# Side-chain swaps in a nanobody designed against a circadian clock protein

The target is a circadian clock protein, or a domain of it: MTAAAMEQDGYNLRLYVAGQTPKSVAALANLKKLCETHLPGRYTIEVIDLMKDPALAQRDQIVAIPTLIRQLPEPLKRIIGDLSNAEKVLVGLDIAPS

The starting nanobody, numbered sequentially rather than by an antibody scheme, is: QVQLQESGGGLVQPGGSLRLSCAASGLISSFNLMSWYRQAPGKERELVATTFSSLRGAQYADSVKGRFTISRDNAKNTVSLQMNSLKPEDTAVYYCNLFLIRSRRARDYWGQGTQVTVSS

Computed backbone of the complex, before any changes:
Amino acid sequence: MTAAAMEQDGYNLRLYVAGQTPKSVAALANLKKLCETHLPGRYTIEVIDLMKDPALAQRDQIVAIPTLIRQLPEPLKRIIGDLSNAEKVLVGLDIAPS
Amino acid sequence: QVQLQESGGGLVQPGGSLRLSCAASGLISSFNLMSWYRQAPGKERELVATTFSSLRGAQYADSVKGRFTISRDNAKNTVSLQMNSLKPEDTAVYYCNLFLIRSRRARDYWGQGTQVTVSS
Repeated sequence: MTAAAMEQDGYNLRLYVAGQTPKSVAALANLKKLCETHLPGRYTIEVIDLMKDPALAQRDQIVAIPTLIRQLPEPLKRIIGDLSNAEKVLVGLDIAPS
Repeated sequence: QVQLQESGGGLVQPGGSLRLSCAASGLISSFNLMSWYRQAPGKERELVATTFSSLRGAQYADSVKGRFTISRDNAKNTVSLQMNSLKPEDTAVYYCNLFLIRSRRARDYWGQGTQVTVSS
């Protein structure tokens, strides 16, 4: 089961947005670019729109948007902003450059 | 189920123009990115341009800004890349990508690629 094995060994990433604002879509595009460059085949991305699920902001302690959370590998890592600085994002997510 | 059909590649002289097109078929939710990537021999695949399903706007690689224009027709789920002032360094296989968010999960769909060659 390739998807299940990848979730165990890869990066499980969650991006919180509040609607499809320019900053939120830029964050998604930047995240996608970063993952394809540095984590090919080793990531999953979940996107949570807090306009559709507002209770999740409090549950997951989201205080700014966009916010990126690395759920796996543990421990949890959190980055706020549009993810435009790839080096800073890689460091913040503890992703080893290849 | 989701399929991408690319067209428009070819051989062109430096300074020339080409227009790439990509049509997506299948069930496509309203939240997605459509992008063009390219890969030259011996190099890693790189993002060229991205546009969005719900917002007018685009992002471009620095190397193509001012020369390339991405556009999108949401009714037809078609993305195009107008490539002007082409340089030999633009030679690559160009891939259409759909990054689709459905039920919070993001998934990639890739076209098979179309060759662009810029040479005298």

All structures and effects on binding described here are computed predictions, and none comes from an experiment.

## CDR1 and CDR2 near the target's Gln20

The first trial swaps the binder's Ser30 to His, and predicted affinity is essentially unchanged. This CDR1 residue only grazes the target's Gln20, and the larger histidine does no more. The starting design remains the reference, the best design yet seen and the one on which each trial builds.

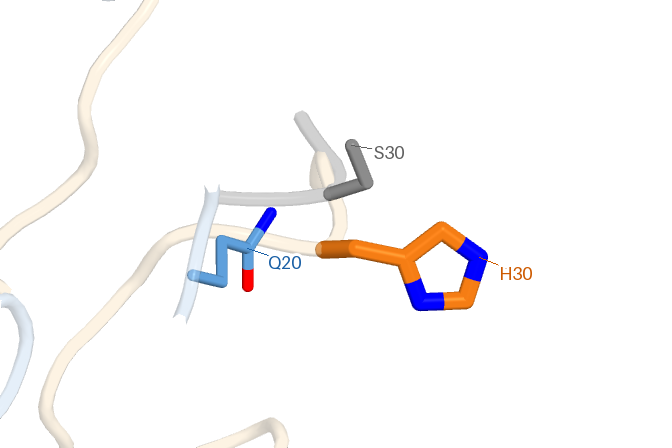
Ser30 to His beside Gln20, with the binder's old side chain in gray, its new one in orange and the target in blue. Dashes in these pictures mark polar contacts in a single prediction; the discussion ignores those that don't recur across predictions.

Trial 2 combines Ser30 to Gly with Phe52 to Asn, in CDR2, and ranks level with the reference, so neither is kept. Gly30 still brushes the target's Gln20, and Asn52 meets its Val25 as the ring did. The binder's Ser54 and Leu55 lose Gln20 and Pro22 respectively, while its Phe31 gains Val17, Gly19 and Val25, so the changes may offset one another.

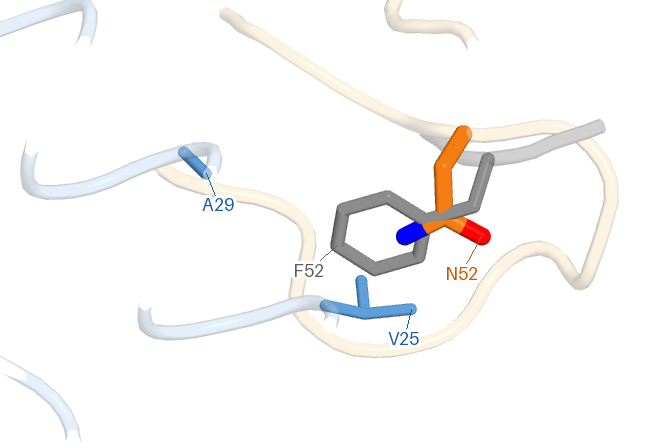
Phe52 to Asn, with the target's Val25 and Ala29.

Swapping Phe31 to Pro in trial 3 gives a poorer predicted binder and is not retained. The phenyl ring reaches the target's Gln20, Leu28 and Val47, whereas proline touches only Gln20, and the binder's Phe99 also loses the target's Ile45. Proline is probably too short to cover this hydrophobic patch between helix and strand, and it may constrain CDR1 as well.

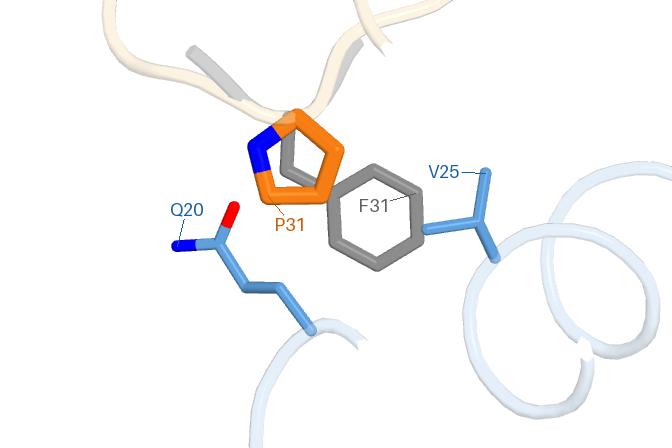
Phe31 to Pro near the target's Gln20 and Val25, with the old binder laid onto the new pose.

## The strand edge and the neighboring helix

In trial 4, Arg104 to Ser in CDR3 is computed to be neutral, and the reference stands. The arginine's salt bridges to the target's Glu46 and Asp53 disappear. Serine still lies against Glu46, keeps the main-chain hydrogen bond to Val47 and adds a bond to that residue's backbone, while the binder's Tyr37 picks up the target's Glu36. The salt bridges thus seem dispensable, as those exposed to water often are.

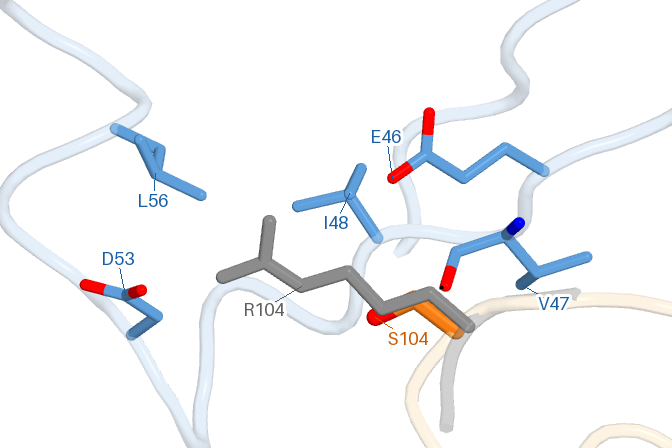
Arg104 to Ser, with the target's Glu46, Val47, Ile48, Asp53 and Leu56.

Trial 5 pairs Leu55 to Tyr in CDR2 with Arg104 to Tyr, and predicted affinity increases. Tyr55 keeps the target's Pro22 but gives up Val25. Tyr104 preserves the backbone bond to Val47 and, in place of the salt bridges, rests against the target's Ile48 and Asp53 and hydrogen-bonds to the latter. Tyrosine's ring and hydroxyl plausibly suit this mixed nonpolar and acidic surface, but the gain cannot be assigned to either swap alone. Both enter the reference.

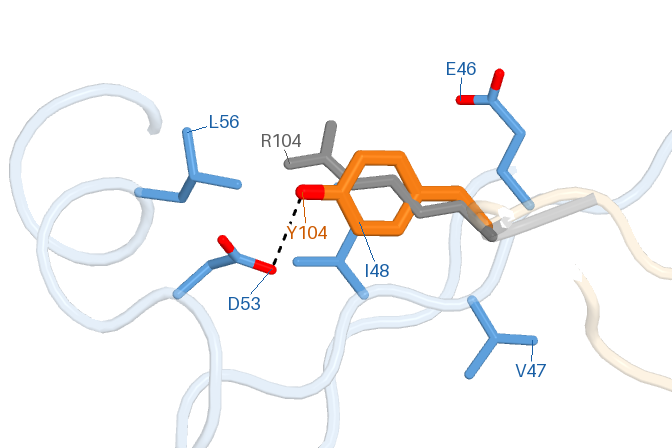
Arg104 to Tyr, with the target's Glu46, Val47, Ile48, Asp53 and Leu56.

Phe31 to His, in trial 6, is expected to reduce affinity sharply and is set aside. The complex can no longer be modelled reliably, so no new contacts can be read. Histidine is aromatic but smaller and more polar than phenylalanine, and is probably a poor match for the target's Leu28 and Val47.

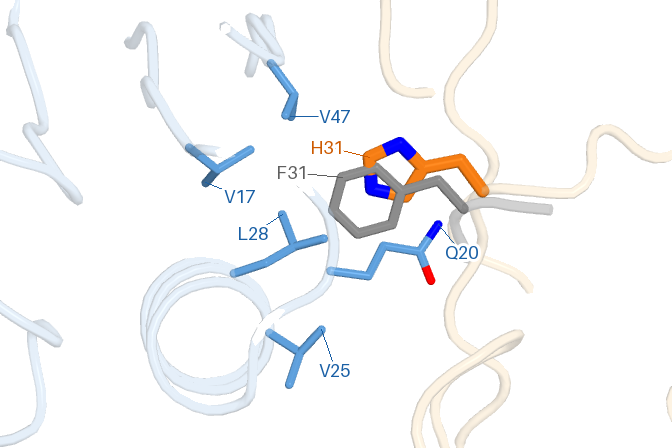
Phe31 to His, with the target's Val17, Gln20, Val25, Leu28 and Val47.

With Ala106 to Gly in CDR3, trial 7 ranks better and becomes the reference. Glycine gives up alanine's packing against the target's Ile45 but retains the main-chain hydrogen bond to it. Elsewhere the binder's Leu33 gains the target's Lys32, and its Gln59 forms a hydrogen bond to Asn30. Removing the methyl group may let the nanobody settle more snugly against the helix.

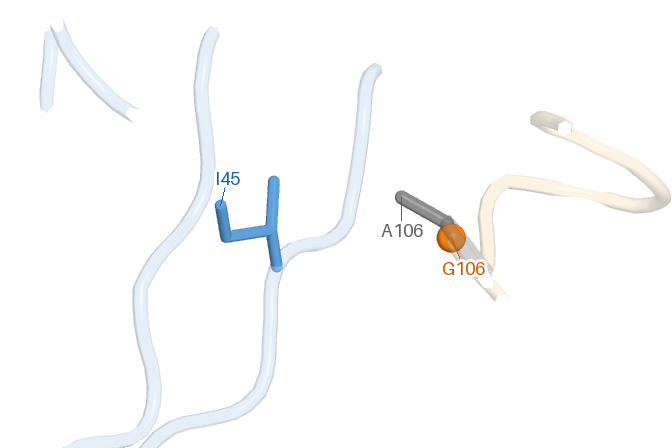
Ala106 to Gly beside the target's Ile45.

## The helix face from Val25 to Lys32

Trial 8 introduces Leu33 to Arg in CDR1 and Phe52 to Tyr, a combination computed to be strongly unfavorable, and neither is adopted. In the reference, Leu33 lies against the target's Leu28, Ala29 and Lys32, and Phe52 against Val25 and Ala29; the variant has no dependable binding mode. A long, positive side chain on a nonpolar patch beside a lysine is a plausible cause, although the tyrosine may contribute.

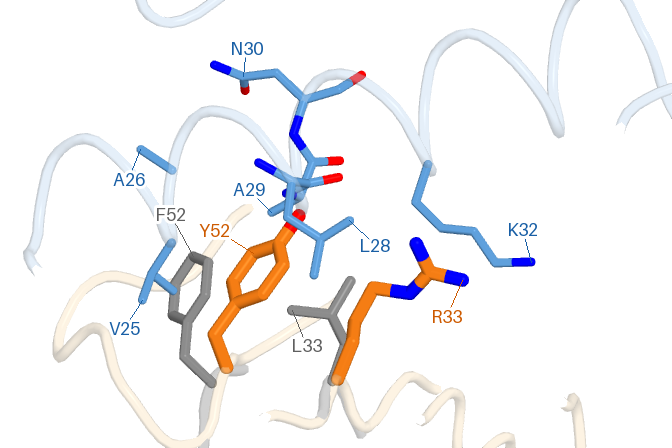
Leu33 to Arg and Phe52 to Tyr, laid onto the earlier design's pose, with the target's Val25, Ala26, Leu28, Ala29, Asn30 and Lys32.

Phe52 to Val together with Phe99 to Ala makes trial 9 a far poorer predicted binder, and the reference is unchanged. Again the placement of the nanobody is uncertain. The swaps remove one ring from the target's Val25 and Ala29 and another, in CDR3, from its Lys32 and Ile45. Since position 52 accepted asparagine in trial 2, the loss of Phe99 is the likelier cause, though this trial does not separate them.

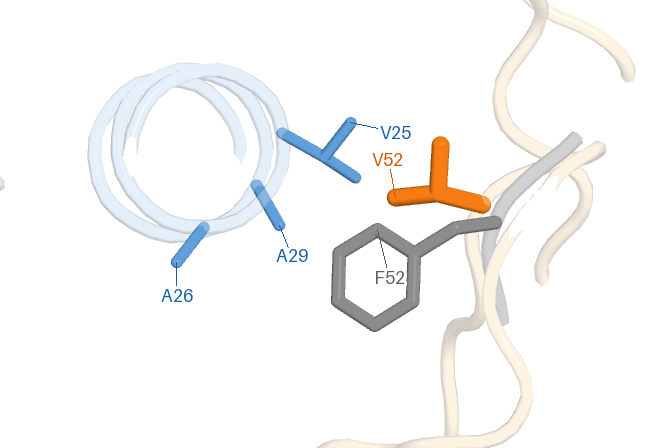
Phe52 to Val, laid onto the earlier design's pose, with the target's Val25, Ala26 and Ala29.

In trial 10, Gly57 to Phe in CDR2 is expected to enhance affinity and is carried forward. Glycine makes no lasting contact, whereas the new ring covers the target's Val25, Ala26 and Ala29. These small nonpolar residues probably leave room for a broad side chain to lie flat on the helix. The binder's Phe52 exchanges Ala29 for Gln20, and its Phe31 loses Gln20.

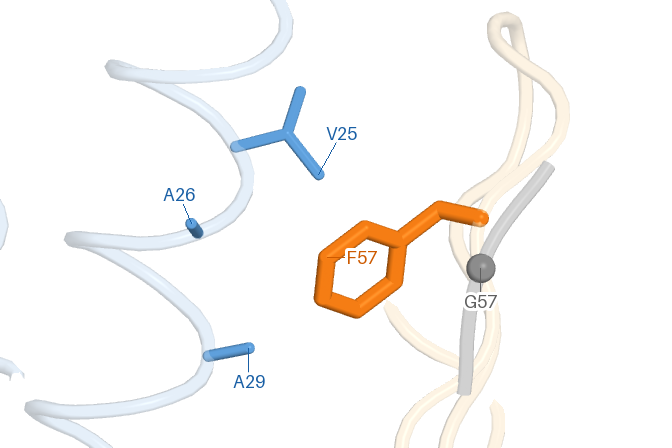
Gly57 to Phe, with the target's Val25, Ala26 and Ala29.

## Around the target's Gln20 and Pro22

Trial 11 swaps Phe31 to Tyr with no clear change in rank, so phenylalanine stays. In this reference Phe31 contacts only the target's Val47; tyrosine instead meets Gln20 and Leu28 and hydrogen-bonds to the backbone of Gly19. Taken with proline and histidine, this suggests that the site needs a large, mostly nonpolar ring but can accommodate a hydroxyl that finds a partner.

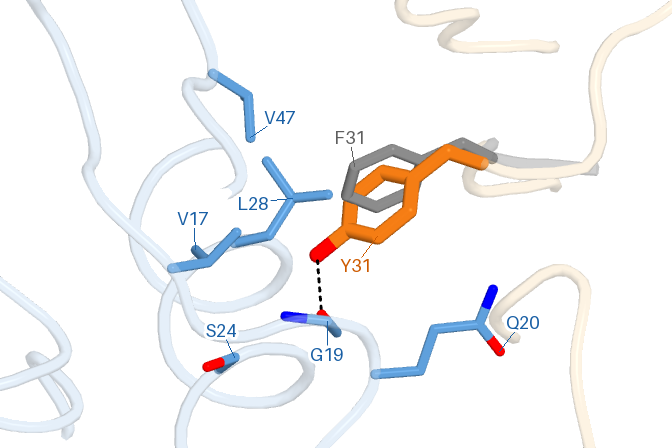
Phe31 to Tyr, with the target's Val17, Gly19, Gln20, Ser24, Leu28 and Val47.

Tyr55 to Ile, in trial 12, leaves predicted affinity about where it was and is not taken up. Isoleucine keeps the target's Pro22 and adds Val25, as the original leucine did. An aliphatic side chain apparently serves as well as a ring here, which hints that Tyr104 mattered more in trial 5.

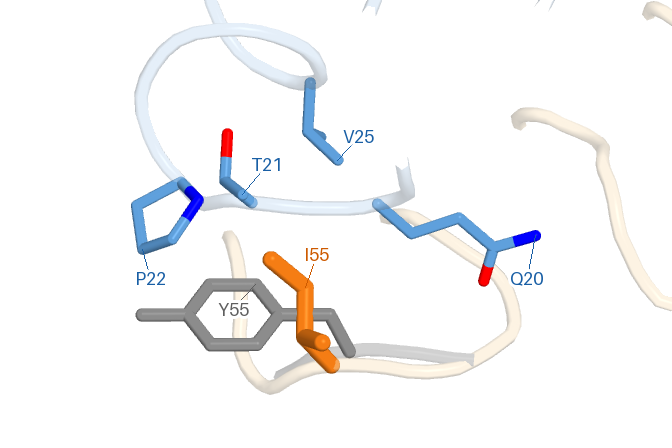
Tyr55 to Ile, with the target's Gln20, Thr21, Pro22 and Val25.

Trial 13 repeats Tyr55 to Ile alongside Arg107 to Tyr in CDR3, and ranks about the same as the reference, which is retained. Ile55 again touches the target's Pro22 and Val25. Neither residue at binder position 107 engages the target persistently, which likely explains why that swap adds nothing.

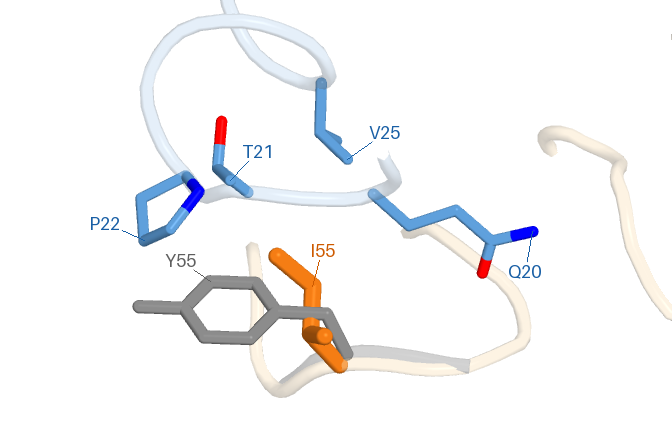
Tyr55 to Ile in the double swap, with the target's Gln20, Thr21, Pro22 and Val25.

## CDR2 and CDR3 across the helix and strand

Phe52 to Ala and Tyr104 to Ser, combined in trial 14, are computed to make little difference and are not kept. Ala52 loses the target's Gln20 and only skims Val25, while Ser104 loses Ile48 and Asp53 but holds the backbone bond to Val47. The binder's Phe31 gains the target's Gln20 and Val25, and its Ile101 gains Leu28, perhaps in compensation. The result cautions against treating Tyr104 as essential.

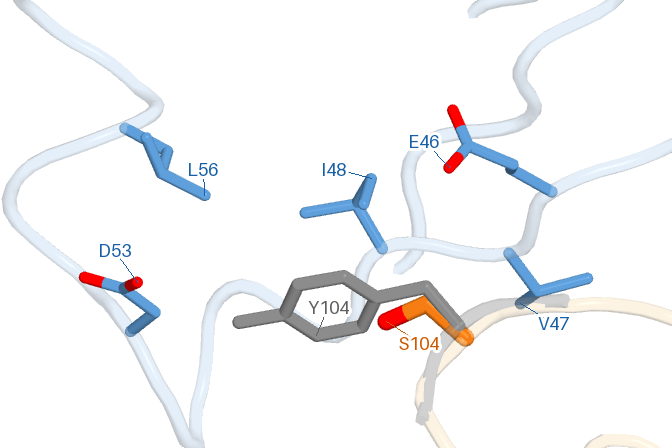
Tyr104 to Ser, with the target's Glu46, Val47, Ile48, Asp53 and Leu56.

In trial 15, Phe99 is swapped to Glu, and predicted affinity decreases steeply, leaving the reference in place. The ring that lay against the target's Lys32 and Ile45 is gone, and no trustworthy complex emerges. Although glutamate could in principle pair with lysine, this site probably calls for nonpolar cover of Ile45 and the lysine's hydrocarbon stem.

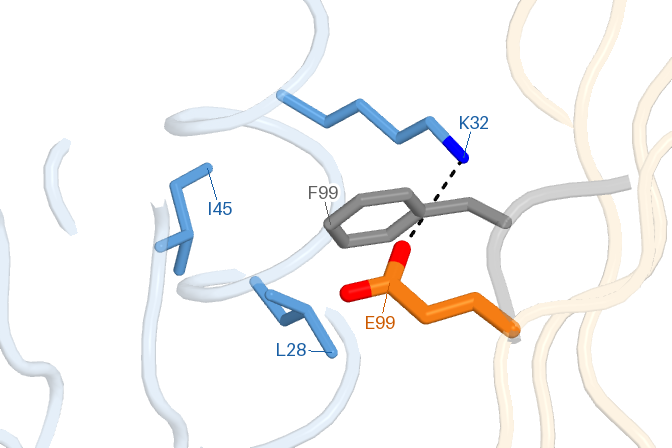
Phe99 to Glu, with the target's Leu28, Lys32 and Ile45.

Phe99 to Ile, in trial 16, ranks far worse and is not adopted. Isoleucine keeps the target's Lys32 but misses Ile45. The binder's Phe31 loses Val47, Leu33 loses Lys32, and Tyr104 loses its backbone bond to Val47; new contacts of Phe31 with the target's Gln20 and Trp110 with its Glu36 evidently do not compensate. Hydrophobicity alone seems insufficient without the ring's reach and flat shape.

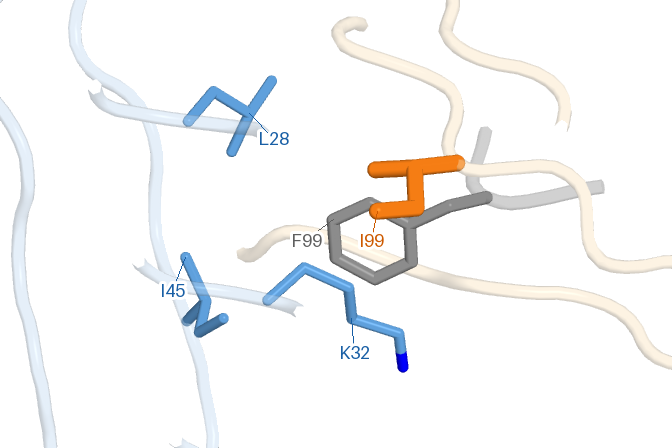
Phe99 to Ile, with the target's Leu28, Lys32 and Ile45.

## The interface as a whole

The best design is the reference established in trial 10, which carries Leu55 to Tyr, Gly57 to Phe, Arg104 to Tyr and Ala106 to Gly. It is a far better predicted binder than the starting nanobody, and its interface is modelled with confidence.

Its sequence is: QVQLQESGGGLVQPGGSLRLSCAASGLISSFNLMSWYRQAPGKERELVATTFSSYRFAQYADSVKGRFTISRDNAKNTVSLQMNSLKPEDTAVYYCNLFLIRSYRGRDYWGQGTQVTVSS

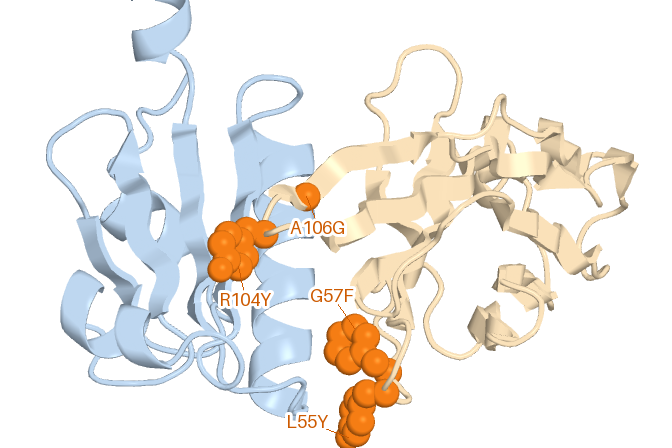
The whole final complex, with the target in pale blue, the binder in pale orange and the side chains that differ from the start as orange spheres.

The predictions favor a binder that covers the target's helix with nonpolar side chains while pairing its CDR3 backbone with the strand at Ile45 and Val47. On the binder, they favor phenylalanine at 99, phenylalanine or tyrosine at 31, and phenylalanine at 57 over the target's Val25, Ala26 and Ala29. Glycine is preferred to alanine at 106, and Leu33 is best preserved, although it was changed only in a pair. Salt bridges from the binder's Arg45 to the target's Glu36 and from Asp108 to Lys32 persist but were not tested.

Binder positions 30, 52, 55, 104 and 107 appear more permissive, with tyrosines at 55 and 104 favored as a pair. The predictions argue against proline or histidine at 31, against exchanging the ring at 99 for a charged or smaller side chain, and, less certainly, against a positive charge at 33.